# Substitutions in a minibinder against an actinomycete siderophore-interacting protein

The target is a siderophore-interacting protein from Actinomycetes, or possibly one domain of it.

Target sequence: TGEPGSWLLVGDETAIPAIRRFAALIPEGTPARIVIETVSAGREVEIDAPVPVEWLHRGEAPAGSALITFLDALTADDAVGTDPFVFIAAEQSIVKPGRALLTRWGVDSANAVVKGYWKRGEAEYHAPH

Starting minibinder sequence: QNYDFGGFTKKQLREILEEIRKDLAPDQYELHKSIIKHPEKYSKEDISYLIVLIEAFLEAQQL

The two are predicted to dock like this:
Amino acid sequence: TGEPGSWLLVGDETAIPAIRRFAALIPEGTPARIVIETVSAGREVEIDAPVPVEWLHRGEAPAGSALITFLDALTADDAVGTDPFVFIAAEQSIVKPGRALLTRWGVDSANAVVKGYWKRGEAEYHAPH
Amino acid sequence: QNYDFGGFTKKQLREILEEIRKDLAPDQYELHKSIIKHPEKYSKEDISYLIVLIEAFLEAQQL
């Protein structure tokens, strides 16, 4: 079938609109994790989802750094469930760790989105899908 | 001037931005609103930040 068996949604503040949309598609009882990096707790927003959001606060650390730490710590045994859909979107530095996770979990690129955006002042990169 | 908004019109971008407004901190909302209104004041990177935001949101509708 075309329905995911589980969900991993990861991103920074740029990703929140997308994450809310994906979260609305998750059936009650489906294994899922939603992980969002913000600068601080004051930048959290309410997200209606069947699982609680795991907020990471980076403070003065570089953009994406808390997400990278989170992604790097995931092992094959941490896979959320069978047939996961993986969505990852944040600052450009997320792309390599995100793709490494897809490899570690055996997730086909057809079942994943990994997007990075450039920080202000870094002019050259396009983040292909 | 015609700025490349990733194939979106200003009207489309404003409509989507208002739809996702609750997902954005006030300073992020105001930044993106300003980019749409005055793209000449922003770098290509700033404009691409807006476009990635919009595209990521729309990809959620194609699962």

All structures described here are predictions, and every statement about binding is computed from them rather than measured.

## Variant 1: D23K/D27I

Together, D23K and D27I are predicted to weaken binding. They remove acidic side chains from the binder's first and second helices, but neither the starting design nor the variant docks reliably, so no contact explains the difference. The starting design remains the parent.

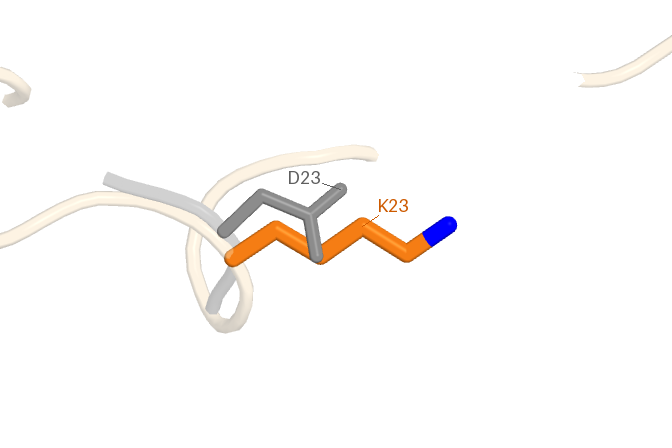
D23K, with the parent laid onto the variant's pose and no target residue near enough to draw; close-ups show old side chains in gray, new ones in orange and target residues in blue. Here and below, any dashes link polar atoms that lie close in one sampled model; the text counts only contacts that most of the models share.

## Variant 2: D27W

D27W is predicted to diminish binding. A large aromatic ring replaces a small acid in the binder's second helix, yet the placement on the target stays uncertain and offers no explanation. The parent is kept.

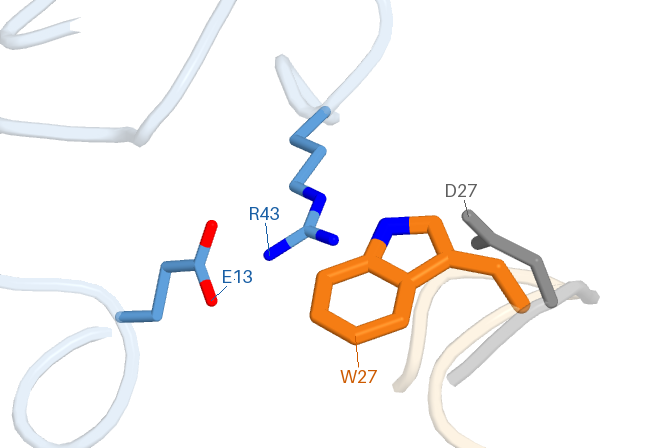
D27W near target Glu13 and Arg43, with the parent laid onto the variant's pose.

## Variant 3: D23R/E59F

The pair D23R/E59F is predicted to be harmful. The binder loses acids from its first and third helices, again without settling into a credible complex. Neither substitution can be blamed individually, and both are dropped.

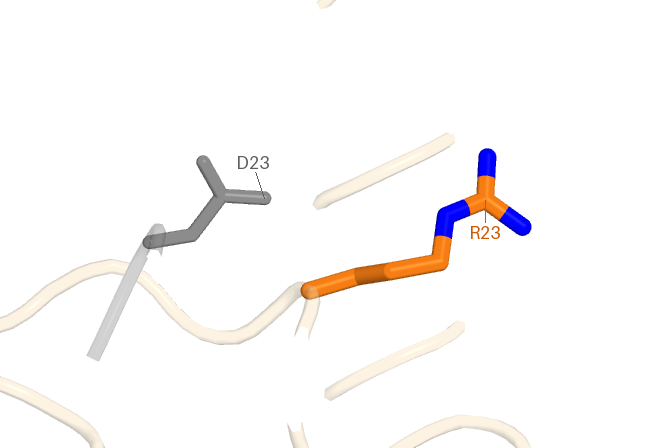
D23R, with the parent laid onto the variant's pose and no target residue near enough to draw.

## Variant 4: Q28H/L63Q

Q28H/L63Q is predicted to strengthen binding greatly. A well-defined complex now appears, with binder His28, in the second helix, resting against target Glu13 and Arg43, and the binder's terminal Gln63 against target Phe22. A polar ring plausibly suits those charged neighbours, although the gain cannot be divided between the substitutions. This variant becomes the parent.

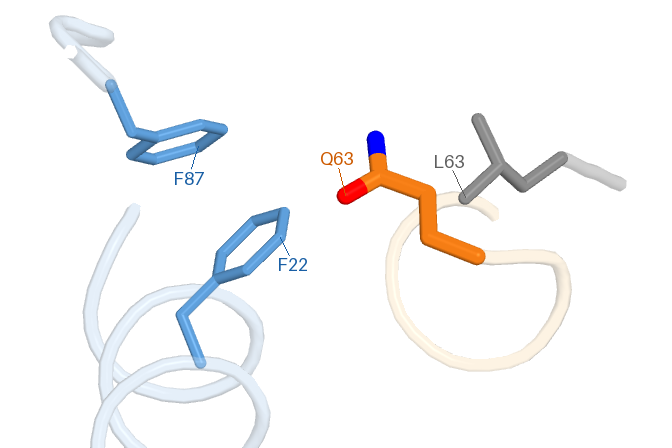
L63Q near target Phe22 and Phe87, with the parent laid onto the variant's pose.

## Variant 5: K22D/Q61D

Binding is predicted to weaken with K22D/Q61D. In the first helix, binder Lys22 lies against target Arg20 despite their like charges, and hydrogen-bonds to it through the backbone. Asp22 keeps that bond but loses the packing. Asp61, in the third helix, gives up a glancing contact with target Arg21, and binder Ala56 leaves target Thr14. The lost contacts may outweigh any relief of repulsion, and the parent stands.

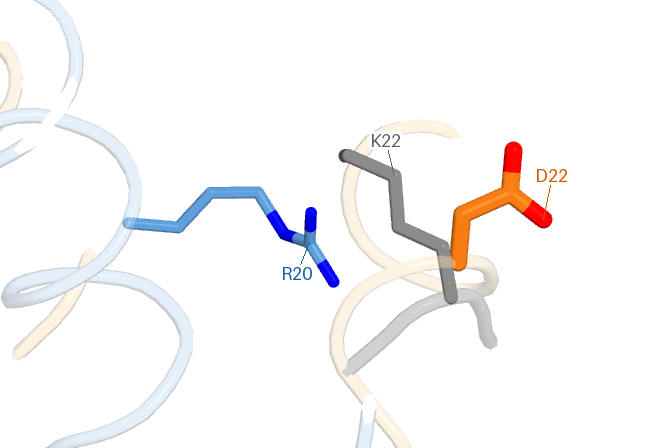
K22D beside target Arg20.

## Variant 6: D23L/E45S

D23L/E45S is predicted to diminish binding sharply. Binder Asp23 forms a salt bridge with target Arg20 and sits against Ile16 and Pro17, whereas binder Glu45, in the third helix, only grazes target Gly121. The variant has no reliable placement. Leucine cannot make the salt bridge, which makes D23L the likelier cause, though it is not tested alone. Both substitutions are discarded.

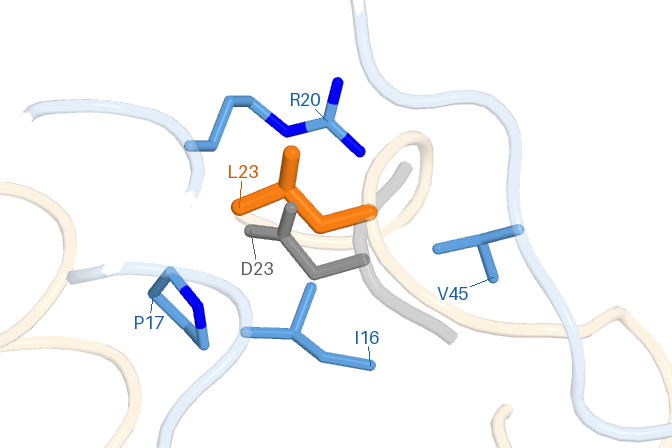
D23L near target Ile16, Pro17, Arg20 and Val45, with the variant laid onto the parent's pose.

## Variant 7: A25L

A25L is predicted to be very harmful. Binder Ala25, in the loop between the first two helices, lies against target Arg43, and with leucine there the complex is no longer well defined. The site may have room for little more than a methyl group. Alanine is retained.

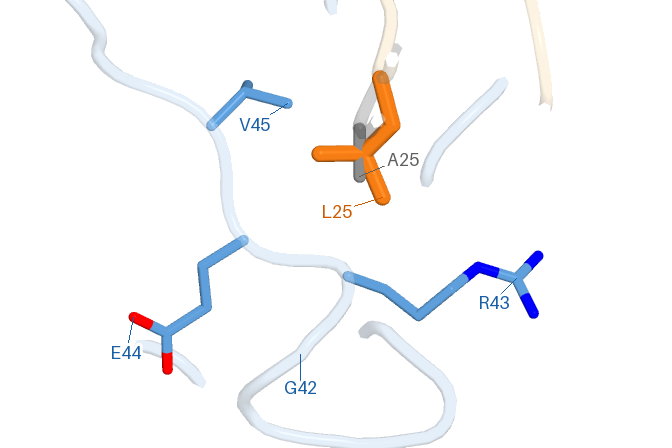
A25L beside target Gly42, Arg43, Glu44 and Val45.

## Variant 8: E59K

A large loss of binding is predicted for E59K. Binder Glu59, in the third helix, lies along target Lys115 and forms a salt bridge with it. The variant cannot be placed with confidence, probably because the charge reversal turns attraction into repulsion. Glutamate stays.

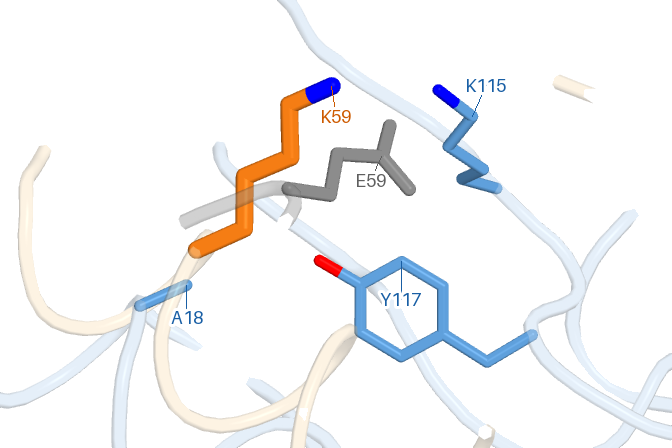
E59K near target Ala18, Lys115 and Tyr117, with the variant laid onto the parent's pose.

## Variant 9: A25P/V52N

Combining A25P with V52N is predicted to weaken binding severely. In the parent, binder Ala25 meets target Arg43, and binder Val52, in the third helix, nestles against target Thr14 and Trp118. The variant lacks a dependable pose. Proline restricts the loop and asparagine makes a nonpolar contact polar, so either could be responsible. Neither is carried forward.

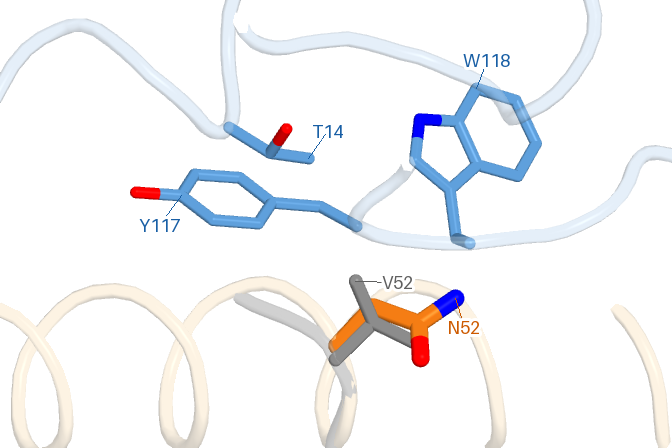
V52N near target Thr14, Tyr117 and Trp118, with the variant laid onto the parent's pose.

## Variant 10: V52N

V52N alone is also predicted to be very harmful. Reliable docking disappears even with binder Ala25 intact, so the proline is not needed to explain the preceding result. Valine presumably suits target Thr14 and Trp118 better than an amide, which must shed water to enter the site. The parent is unchanged.

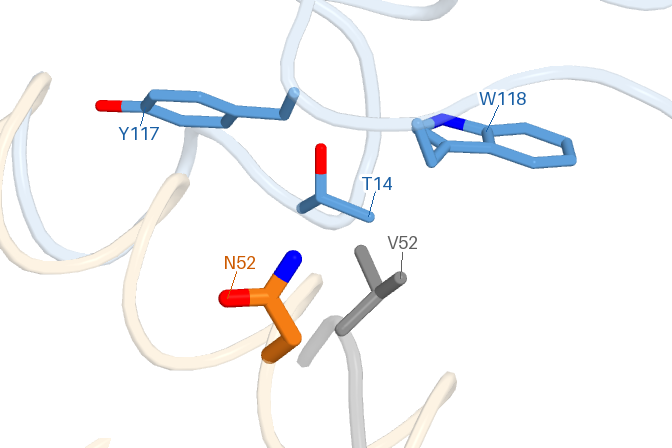
V52N alone near target Thr14, Tyr117 and Trp118, with the variant laid onto the parent's pose.

## Variant 11: I20M

I20M is predicted to boost binding substantially. Binder Ile20, in the first helix, has no persistent target contact, while Met20 just reaches target Pro17. Elsewhere, binder Tyr49 gains a hydrogen bond to target Glu13. So light a touch at Pro17 hardly explains the gain; the flexible, unbranched methionine may instead help the helices settle against the target. This variant becomes the parent.

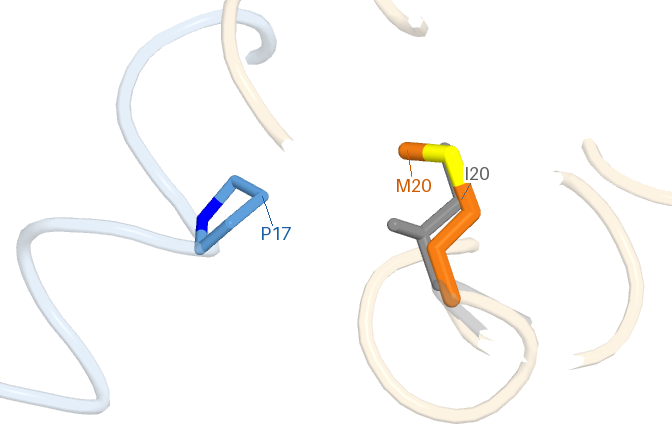
I20M beside target Pro17.

## Variant 12: H32F/Y49K

The double substitution H32F/Y49K is predicted to diminish binding markedly. Binder position 32, in the second helix, makes no lasting target contact with either side chain. Binder Tyr49, in the third, hydrogen-bonds to target Glu13 and lies against Thr14 and Trp118. Lys49 keeps only Thr14 and picks up Tyr117.

The binder also shifts. Its Met20 and Leu24 press on target Pro17 and its Asp23 on Arg20, but its Lys22 loses the backbone bond to Arg20, and its Ala25 and His28 leave Arg43. The new contacts apparently do not compensate, and the parent is retained.

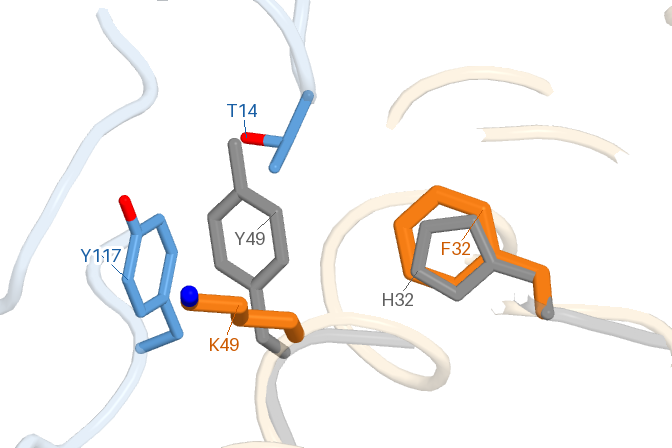
H32F/Y49K with target Thr14 and Tyr117, the parent being laid onto the variant's pose.

## Variant 13: Y49K

By itself, Y49K is predicted to weaken binding greatly. No dependable complex remains, so this substitution could suffice to explain the preceding loss. Lysine might seem a natural partner for target Glu13, but tyrosine offers both a hydroxyl for that acid and a ring for target Thr14 and Trp118, a combination that lysine probably cannot replace. Tyr49 is kept.

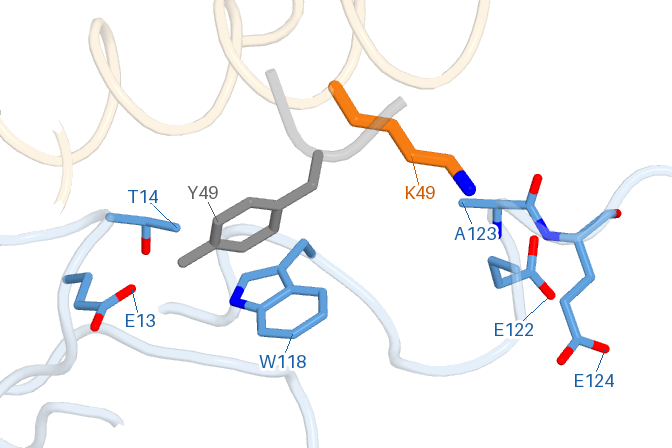
Y49K near target Glu13, Thr14, Trp118, Glu122, Ala123 and Glu124, with the variant laid onto the parent's pose.

## Variant 14: A56D

A56D is predicted to be strongly harmful. Binder Ala56, in the third helix, rests on target Tyr117, and aspartate preserves that contact while adding a hydrogen bond to the tyrosine. However, the binder moves, and its Lys22 loses the backbone bond to target Arg20. Fitting a larger, charged group here may cost more than the new bond returns. Alanine remains.

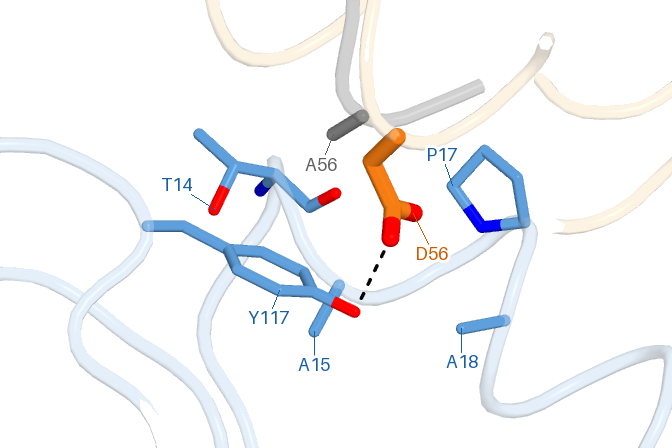
A56D among target Thr14, Ala15, Pro17, Ala18 and Tyr117.

## Variant 15: H28Y/E45D

H28Y/E45D is predicted to be harmless, leaving binding about the same. Like the histidine, binder Tyr28 lies against target Arg43. It also hydrogen-bonds to target Glu13, but binder Tyr49 loses its own bond to that residue, so the changes may cancel. Shortening binder Glu45 to aspartate exchanges packing on target Ala123 for a faint contact with Glu124. Without a clear gain, the parent stands.

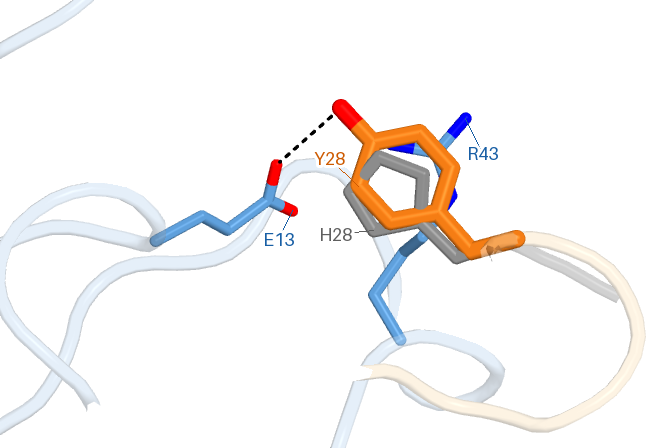
H28Y beside target Glu13 and Arg43.

## Variant 16: A25L with Met20 present

In the Met20 parent, A25L is again predicted to diminish binding sharply. Binder Ala25 still rests on target Arg43, and leucine again leaves the docking uncertain. The same result in two backgrounds supports the inference that this loop position is short of space. The substitution is not kept.

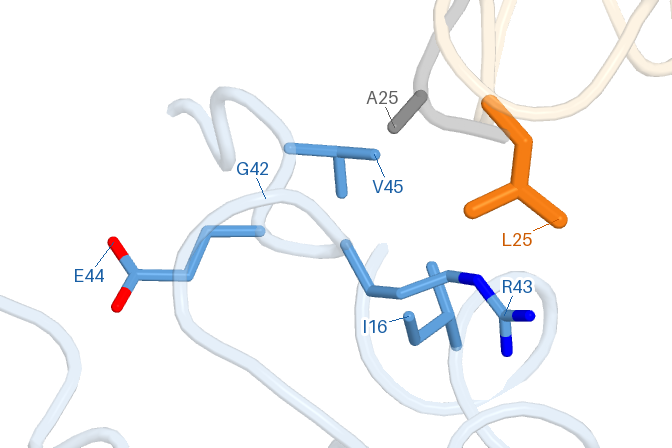
A25L near target Ile16, Gly42, Arg43, Glu44 and Val45, with the variant laid onto the parent's pose.

## The resulting design and the target's preferences

The best design is variant 11, which carries I20M/Q28H/L63Q. It adopts a confidently modelled pose and is predicted to bind far more strongly than the starting design.

Final minibinder sequence: QNYDFGGFTKKQLREILEEMRKDLAPDHYELHKSIIKHPEKYSKEDISYLIVLIEAFLEAQQQ

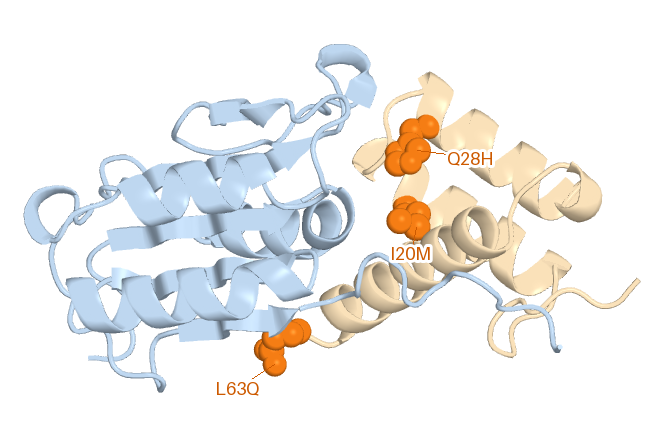
The final complex, with the target in pale blue, the binder in pale orange and the side chains that differ from the start as orange spheres.

The predictions favor a third helix that lays nonpolar and aromatic side chains along the target. Binder Tyr49 and Val52 cover target Thr14 and Trp118, with the tyrosine also bonding to Glu13, and the small Ala56 meets target Tyr117. Binder Leu53, Phe57 and Ala60 extend this surface over target Thr14, Pro17 and Ala18, although they are never varied.

Around this surface, the models favor acids at binder positions 59 and 23, paired with target Lys115 and Arg20 respectively; the evidence is more direct for Glu59. They also favor alanine at binder position 25 and a polar aromatic ring at 28, both against target Arg43. Methionine is preferred to isoleucine at binder position 20. Binder Gln63, whose benefit is not separated from that of His28, forms a backbone hydrogen bond to target Arg21.

The changes to avoid, according to these predictions, are leucine's bulk at binder position 25, lysine at 49 or 59, and a polar or charged side chain such as Asn52 or Asp56 within the packed face of the third helix. An added hydrogen bond is not expected to help if it comes at the cost of the existing fit.